The target was a hydrogenase maturation protease from Chitinibacteraceae. The site on it combined helices, a strand and nearby loops, and mixed acidic side chains with aromatic ones.

Target sequence: MAPILFFAYGNPARGDDALGPLLADMFSAWISSQQLHTEIDVLFDFQLSPEHAYDITGRELIIFADASNTITEPCCWQIIEPCQPPTWLSHASTPAHVLWHCDTLLGNTPKLCYIISLHGYTYELGDALSASAHLALEQAHQLLQDFILCHLNQRHLKLAITAQP

Starting antibody Fv: VH: EVQLVESGGGLVQPGGSLRLSCAASGFSISSHRMHWVRQAPGKGLEWVASIFAGFGDTYYADSVKGRFTISADTSKNTAYLQMNSLRAEDTAVYYCARFRRIPGLYLNFHFAYWGQGTLVTVSS VL: DIQMTQSPSSLSASVGDRVTITCRASQSILRTLAWYQQKPGKAPKLLIYSADTLESGVPSRFSGSRSGTDFTLTISSLQPEDFATYYCQQKAYNTVTFGQGTKVEIK

Folding the sequences together gives this model.
Amino acid sequence: MAPILFFAYGNPARGDDALGPLLADMFSAWISSQQLHTEIDVLFDFQLSPEHAYDITGRELIIFADASNTITEPCCWQIIEPCQPPTWLSHASTPAHVLWHCDTLLGNTPKLCYIISLHGYTYELGDALSASAHLALEQAHQLLQDFILCHLNQRHLKLAITAQP
Amino acid sequence: EVQLVESGGGLVQPGGSLRLSCAASGFSISSHRMHWVRQAPGKGLEWVASIFAGFGDTYYADSVKGRFTISADTSKNTAYLQMNSLRAEDTAVYYCARFRRIPGLYLNFHFAYWGQGTLVTVSS
Amino acid sequence: DIQMTQSPSSLSASVGDRVTITCRASQSILRTLAWYQQKPGKAPKLLIYSADTLESGVPSRFSGSRSGTDFTLTISSLQPEDFATYYCQQKAYNTVTFGQGTKVEIK
């Protein structure tokens, strides 16, 4: 199990709701090109559910990815905190709900938790990916690469400092 | 080694009830989604139900909703399918199955593990 | 609701023939498709996952491919042990869908 998890979700048949899954596909290719398979796992599902707490427990870093129609930028990074789901909702899951399930039931919740949201415009069944969503995808992929490389460099620097006599 | 062993199949009259068991070994069911898949004689495969044993999360095919109940006992490492109000069209071999999870693979939606099946016959 | 349309429903072929079986998804599922082989009286056996990745221990004469929502299983040179029924399968959201099956008979 790799210390970093990238978890994308969305419906690939509903236009820009495919942005998360498509970013995951691009990122997987990049991971292979950088030989980072031991550092990063990539997961995809059509939606989140409480069982995904088992995929995040014990990870150092979790990055969720989805489409959003409420942001104004091509993509947006946010820190996620665990949040208790309403008791009247069963099976409903957001990243914050999944983190809460992990924290409450399993422990070893990742200390670094983010979501990258990509600006989507079209969400109808059968829609093609919009031109603006292509731009969002490219920008998000670049930011993701930069973040990962920075994160790994910080870990490498920390290990080098602690190994010096 | 992962193994799944079904039991509890048999002959039952329409309207009757039967409980199937899937005993798992080589892994803990508490961290996996367990599935039932059935196959009527001479017909194709039909997914029936699933449970994530650790949370008790269940899903059902429309053809069995309200009549079948999937459950799990993590202390016995066993999943169950309670079948009520059985109909002739429920006659099938019932398989227990599980997805394999491959670390680093983002598309883990394939049944690598199957039991040998148990036959349920609904006939008067 | 994702429908999987598998074709043909049956075919007859000779040992050594190239055999092609097709599944079409009613909507985009990316590469979330698996292929199974089933012999009479036995449980299904996984052949291919993620549309085109060969399962360990499966002969290299089996291959899978994807073009959009069309998925293909190919047996490059049919062997006597390949006489079986083949199914495609996908999972979206909380349900699993199988194709109707293709029975491969040796002429």
């Amino acid at each position: 199990m790799a210390p970093i998890l990238f978890f994308a979700y969305g419906n690939p048949a509903r236009g820009d709701d495919a942005l998360g899954p498509l970013l995951a596909d691009m990122f997987s290719a990049w991971i292979s090109s950088q030989q980072l398979h031991t550092e990063i796992d990539v997961l995809f599902d059509f939606q989140l559910s409480p069982e995904h707490a088992y995929d995040i427990t014990g990870r150092e870093l979790i990055i969720f990815a989805d489409a959003s129609n409420t942001i104004t930028e091509p993509c947006c990074w946010q820190i996620i905190e665990p949040c208790q789901p309403p008791t009247w909702l069963s099976h409903a899951s957001t990243p914050a709900h999944v983190l809460w399930h992990c924290d409450t039931l399993l422990g070893n919740t990742p200390k670094l938790c983010y979501i990258i949201s990509l600006h989507g415009y079209t969400y109808e069944l059968g829609d093609a990916l919009s031109a603006s969503a292509h731009l969002a995808l490219e920008q998000a992929h670049q930011l993701l690469q930069d973040f990962i490389l920075c994160h790994l460099n910080q870990r490498h620097l920390k290990l080098a400092i602690t190994a010096q006599p | 080694e992962v193994q799944l062993v079904e039991s509890g199949g048999g002959l039952v009259q329409p309207g009757g009830s039967l409980r199937l068991s899937c005993a798992a070994s080589g892994f803990s069911i508490s961290s996996h989604r367990m599935h039932w898949v059935r196959q009527a004689p001479g017909k194709g495969l039909e997914w029936v139900a699933s449970i994530f044993a650790g949370f008790g999360d269940t899903y059902y095919a429309d053809s069995v909703k309200g009549r079948f109940t999937i459950s799990a006992d993590t202390s016995k490492n066993t999943a169950y399918l309670q079948m009520n109000s059985l109909r002739a069209e429920d006659t099938a071999v019932y398989y227990c199955a599980r997805f394999r999870r491959i670390p680093g693979l983002y598309l883990n939606f394939h049944f690598a593990y199957w039991g040998q099946g148990t036959l349920v016959t609904v006939s008067s | 609701d994702i429908q999987m349309t598998q074709s043909p429903s049956s075919l007859s072929a000779s040992v050594g023939d190239r055999v092609t079986i097709t599944c079409r998804a009613s909507q985009s599922i990316l590469r979330t498709l698996a292929w199974y082989q089933q012999k009479p009286g036995k449980a299904p056996k996984l052949l291919i996952y993620s549309a085109d990745t060969l399962e360990s221990g499966v002969p290299s004469r089996f291959s899978g491919s994807r073009s959009g929502t069309d998925f293909t299983l190919t047996i490059s040179s049919l062997q006597p042990e390949d006489f079986a029924t083949y199914y495609c399968q996908q999972k979206a959201y909380n349900t699993v869908t199988f194709g109707q099956g293709t029975k491969v008979e040796i002429k």

Numbering runs sequentially along each chain, not by an antibody scheme. The structures and outcomes below were all computed, and none was tested at the bench.

At the start, heavy CDR-H1 and CDR-H2 faced the target helix bearing E51 and Y54. CDR-H3 lay along the target strand from D41 to D45, while the light chain met the loops around target P12 and F46. Each design mutated the incumbent, the best sequence up to that point.

## Design 1: heavy 54, light 93

The first design changed G to S at heavy position 54 and Y to N at light position 93, and predicted affinity rose. The serine, in CDR-H2, grazed target L105 as well as Y54. In CDR-L3, the tyrosine had hydrogen bonded to target N11 and rested against N11, F46 and Q47, whereas asparagine only brushed F46. Elsewhere, heavy Y59 met target H91. The contacts did not clearly explain the gain, but both mutations were carried forward.

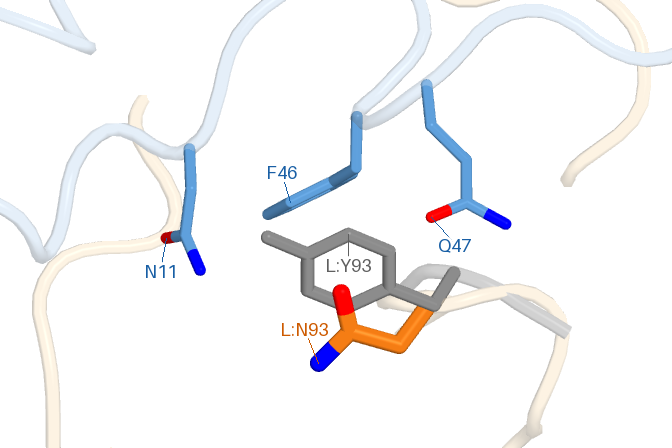
Y to N at light position 93, with the old side chain gray, the new one orange, and target N11, F46 and Q47 blue. Here and below, any dashes link polar atoms that lie close in one sampled model; the discussion ignores those that don't recur across predictions.

## Design 2: heavy 108, light 29

With N to D at heavy position 108 and I to L at light position 29, predicted binding was essentially unchanged. Heavy 108 gave up a faint contact with target D55. The leucine, in CDR-L1, sat more firmly on target F46 than isoleucine had, but light A92 left that ring. These small trades may have cancelled, and the incumbent stayed.

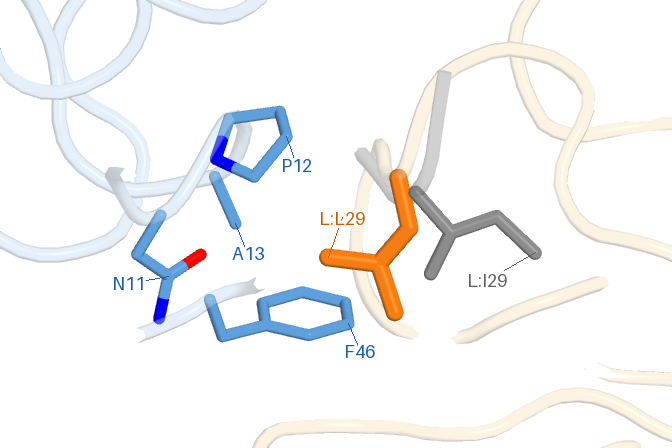
I to L at light position 29, beside target N11, P12, A13 and F46.

## Design 3: heavy 101 and 106

Two CDR-H3 mutations, R to Y at heavy position 101 and Y to I at heavy position 106, scored below the incumbent. The arginine's salt bridge to target D55 gave way to tyrosine packing on E51 and Y54. Position 106 moved from target F44 to D41, and the whole binder shifted. Losing a charge pair on an acidic helix was a plausible cost, though the shift blurred the cause.

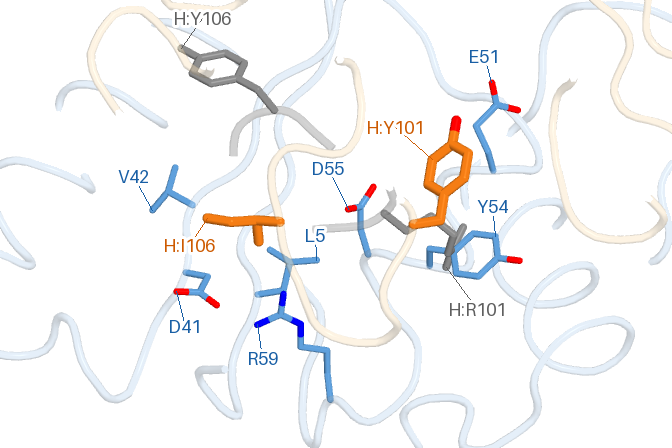
R to Y at heavy 101 and Y to I at heavy 106 near target D41, E51, Y54 and D55, with the old binder laid onto the new pose.

## Design 4: heavy 28, light 93

Next came S to T at heavy position 28 and N to Y at light position 93. Predicted binding improved. Neither residue at heavy 28 held a steady contact, while the restored tyrosine regained its hydrogen bond to target N11 and its packing on N11, F46 and Q47. A large ring with a polar tip suits this mixed surface, making it the likelier contributor. This became the incumbent, with heavy S54 retained.

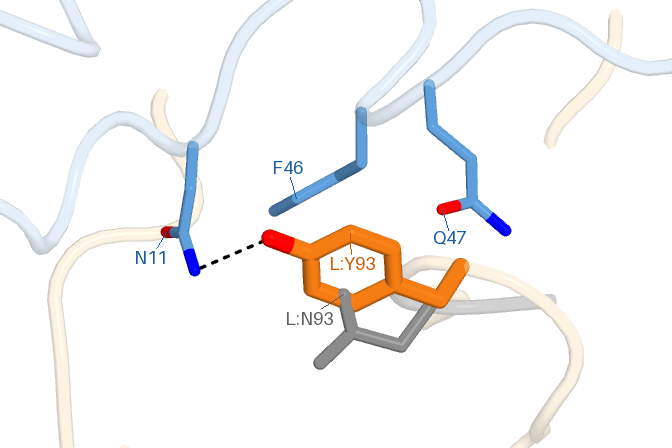
N to Y at light position 93, with target N11, F46 and Q47.

## Design 5: heavy 105, light 93

Changing L to M at heavy position 105 and Y to W at light position 93 made predicted affinity fall sharply. The leucine had nestled against target A24, D25 and F44, with its backbone hydrogen bonded to that of V42. Methionine only skimmed V42 and L43. Tryptophan kept the tyrosine's packing but lacked the hydrogen bond to target N11. Either loss could have mattered.

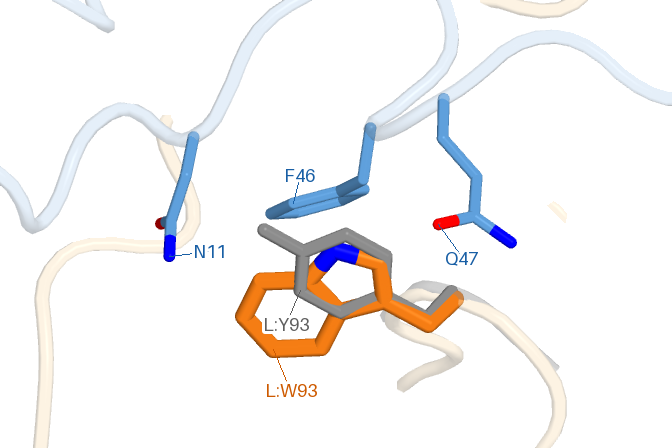
Y to W at light position 93, with target N11, F46 and Q47.

## Design 6: heavy 103, light 93

Predicted binding was reduced by P to H at heavy position 103 together with Y to S at light position 93. The proline had leaned on target D41, but histidine reached M1 instead, and heavy L105 lost its backbone bond to V42. Proline may have helped hold CDR-H3 in shape. Serine, far shorter than tyrosine, made only glancing contact with target F46 and Q47.

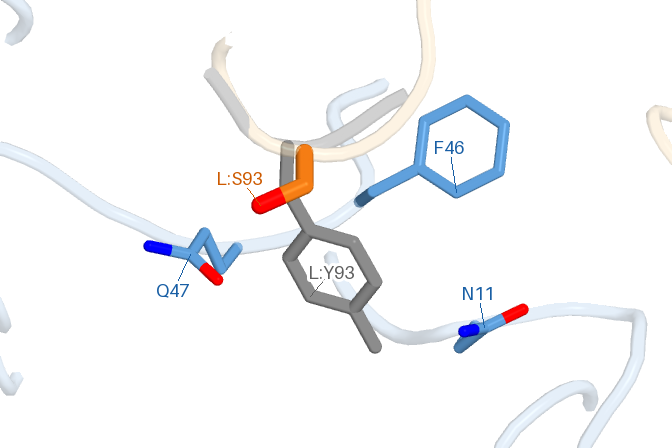
Y to S at light position 93, with target N11, F46 and Q47.

## Design 7: heavy 31 and 59

This design paired S to G at heavy position 31 with Y to F at heavy position 59, and it scored far below the incumbent. Without its side chain, position 31 in CDR-H1 hardly reached target Y54. Without its hydroxyl, position 59 in CDR-H2 no longer stayed against target H91. Contacts also slipped in CDR-H3, so these small deletions may have affected how the whole binder sat.

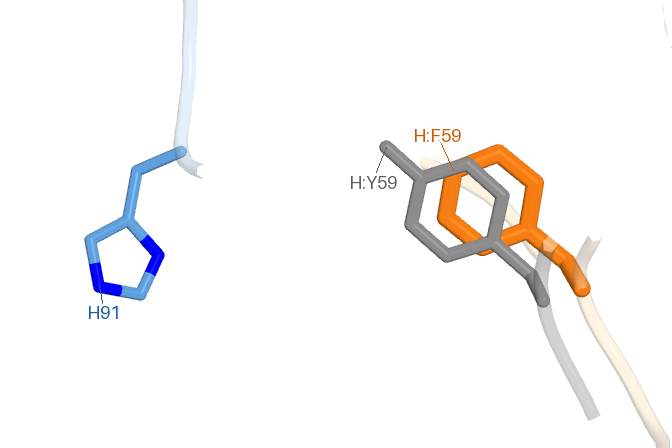
Y to F at heavy position 59, beside target H91.

## Design 8: heavy 106, light 93

After Y to L at heavy position 106 and Y to Q at light position 93, predicted affinity fell steeply. Heavy Y106 had hydrogen bonded to target D25 while lying on F44. Leucine settled along target V42, L43 and F44 and bonded to the F44 backbone, but had no hydroxyl for D25. Glutamine scarcely reached target N11 and F46. The new strand contacts evidently did not make up for the combined losses.

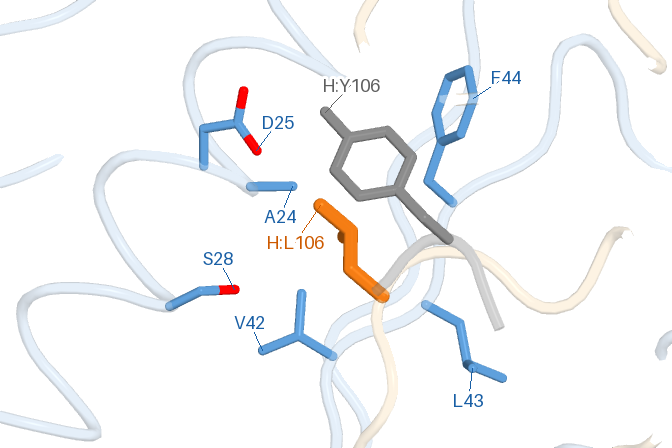
Y to L at heavy position 106 near target D25, V42, L43 and F44, with the old binder laid onto the new pose.

## Design 9: heavy 109, light 32

Two side chains grew, F to W at heavy position 109 and T to Y at light position 32, and predicted binding was greatly reduced. Heavy F109 had fitted against target F44, D45 and F46, but tryptophan made only light contact with F44 and D45. Light 32 lay on F44 before and after. Crowding around that shared ring was one possible explanation.

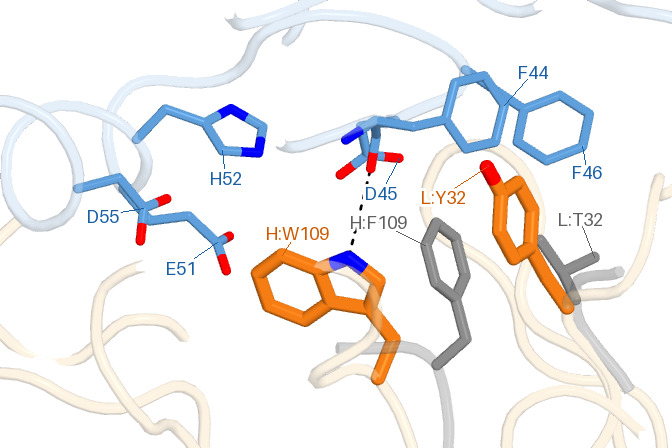
F to W at heavy 109 and T to Y at light 32, around target F44, D45 and F46.

## Design 10: heavy 55 and 106

The mutations F to Y at heavy position 55 and Y to L at heavy position 106 scored well below the incumbent. In CDR-H2, F55 had spanned target P50, E51, Y54, H101 and L105. Tyrosine added a hydrogen bond to H101 but let go of E51 and Y54. Leucine again traded the bond to target D25 for strand contacts. Since it also appeared in design 8, the drop could not be pinned on position 55.

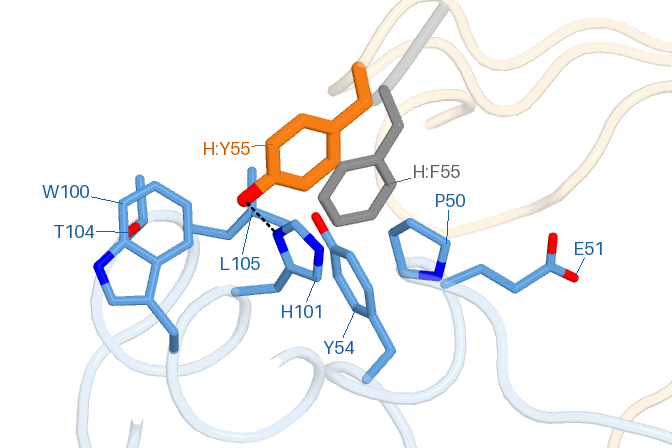
F to Y at heavy position 55, among target P50, E51, Y54, H101 and L105.

## Design 11: heavy 55 and 105

With F to P at heavy position 55 and L to Q at heavy position 105, predicted affinity took a large fall. Proline covered only target P50 and H101, and neighboring heavy S54 lost its hold on target Y54. Glutamine just grazed target L43, giving up leucine's packing and its backbone bond to V42. Like methionine earlier, it perhaps fitted this spot less well than a compact, branched side chain.

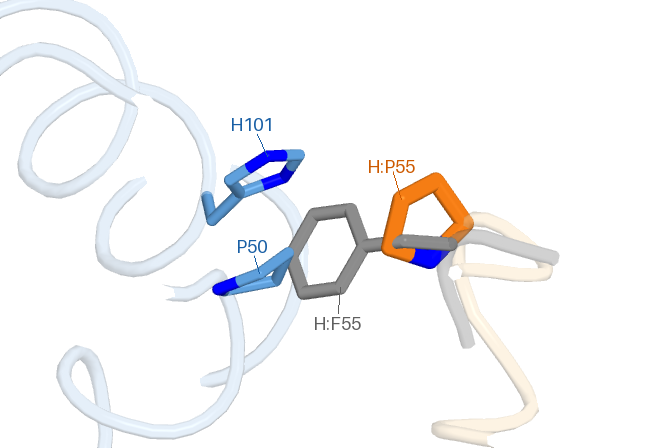
F to P at heavy position 55 beside target P50 and H101, with the old binder laid onto the new pose.

## Design 12: heavy 101 and 106

Here R to S at heavy position 101 accompanied Y to R at heavy position 106. Predicted binding was much reduced. R101 had formed salt bridges with target E51 and D55, and Y106 had linked D25 and F44, but neither replacement made a lasting contact. An arginine elsewhere in the loop did not stand in for R101, suggesting that the placement of the charge mattered.

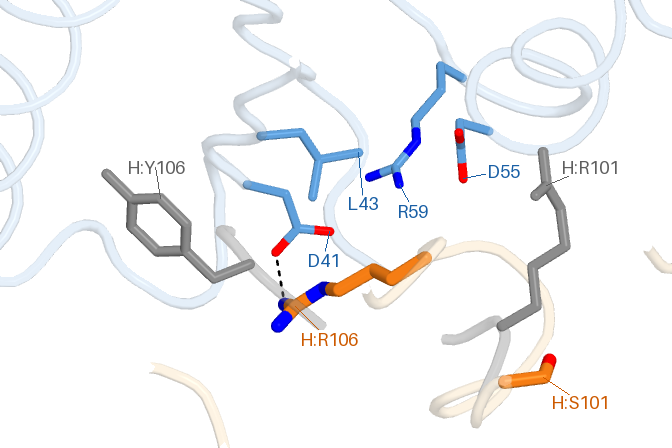
R to S at heavy 101 and Y to R at heavy 106 near target D41, L43, D55 and R59, with the old binder laid onto the new pose.

## Design 13: heavy 101 and 109

Combining R to Y at heavy position 101 with F to L at heavy position 109 lowered predicted affinity heavily. Tyrosine could not form the salt bridges and merely brushed target D55. Leucine lost the phenylalanine's grip on target F44, D45 and F46. Taken with the tryptophan in design 9, this hinted that position 109 needed a ring of a particular size.

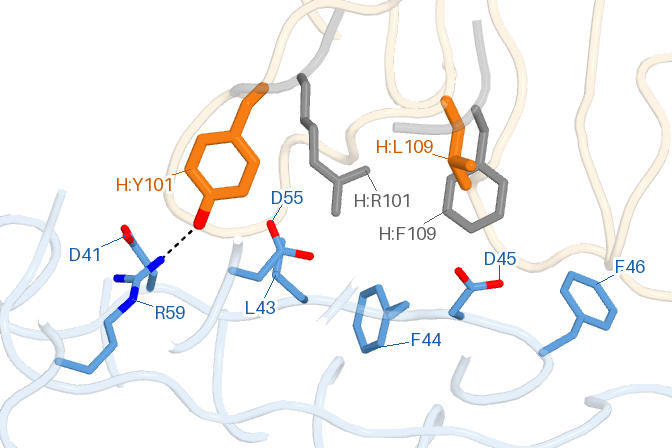
R to Y at heavy 101 and F to L at heavy 109, with target F44, D45, F46 and D55.

## Design 14: heavy 30, light 30

A design with S to Y at heavy position 30 and L to E at light position 30 scored far below the incumbent. Heavy 30 exchanged a backbone hydrogen bond to target Y54 for packing on target L105, and heavy S54 and F55 also left Y54. The glutamate kept leucine's contact with target P12 and added F44, but brought a negative charge close to D25, where repulsion was likely.

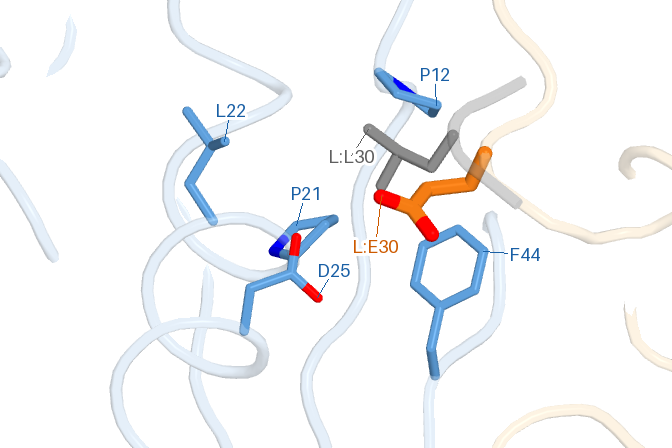
L to E at light position 30, near target P12, D25 and F44.

## Design 15: heavy 102, light 95

With I to K at heavy position 102 and T to V at light position 95, predicted affinity rose. Neither original residue had a steady contact. Lysine only grazed target L43, and valine stayed clear. Elsewhere, hydrogen bonds appeared from heavy D57 to target H91 and from light N94 to target E51, and light L30 met F44. The benefit may have been indirect, through loop shape or added positive charge near an acidic site. Both mutations were kept.

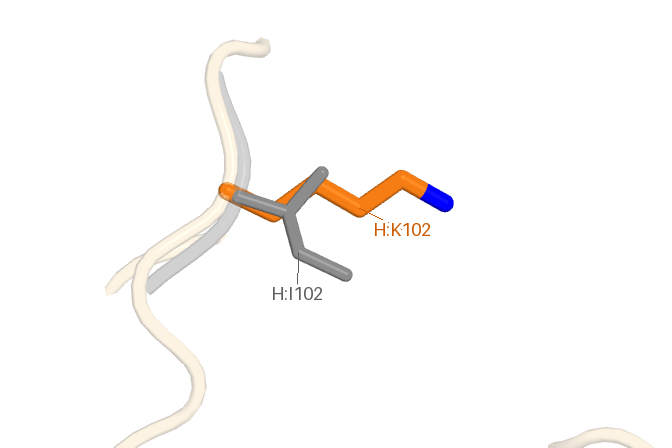
I to K at heavy position 102, with no target residue close enough to draw.

## What the predictions favored

Design 15 was the best overall, with predicted binding far above the start. It carried heavy T28, S54 and K102, and light V95.

Final sequence: VH: EVQLVESGGGLVQPGGSLRLSCAASGFTISSHRMHWVRQAPGKGLEWVASIFASFGDTYYADSVKGRFTISADTSKNTAYLQMNSLRAEDTAVYYCARFRRKPGLYLNFHFAYWGQGTLVTVSS VL: DIQMTQSPSSLSASVGDRVTITCRASQSILRTLAWYQQKPGKAPKLLIYSADTLESGVPSRFSGSRSGTDFTLTISSLQPEDFATYYCQQKAYNVVTFGQGTKVEIK

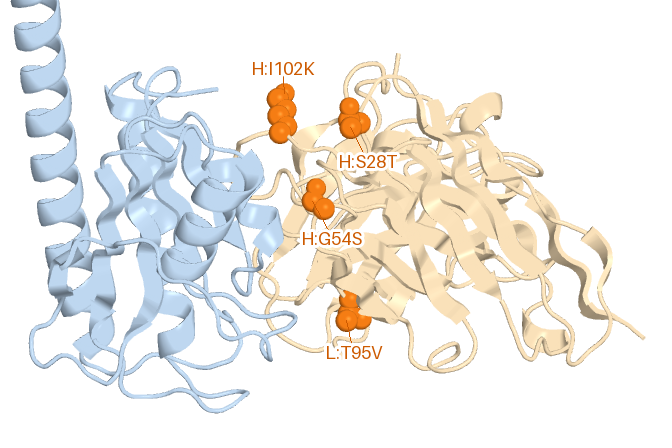
The final complex, with the target pale blue, the binder pale orange, and side chains that differ from the start as orange spheres.

Because mutations came in pairs, the lessons for single positions remained inferences. Along the target strand, the predictions favored proline at heavy 103 against D41, leucine at heavy 105 beside V42, and phenylalanine at heavy 109 across F44, D45 and F46. They also favored tyrosines that both packed and hydrogen bonded: heavy Y106 at target F44 and D25, light Y93 at F46 and N11, and heavy Y59 at H91.

On the helix, the preferred arrangement was small serines at heavy 30, 31 and 54 around target Y54, with heavy F55 spanning the neighboring patch. Positive side chains met the target's acids: heavy R101 at D55, along with the never-mutated heavy R33 at E51 and light K91 at D45. The changes to avoid, by these predictions, were removing R101, placing an acid near target D25, stripping the tyrosine hydroxyls, and resizing the side chains around target F44.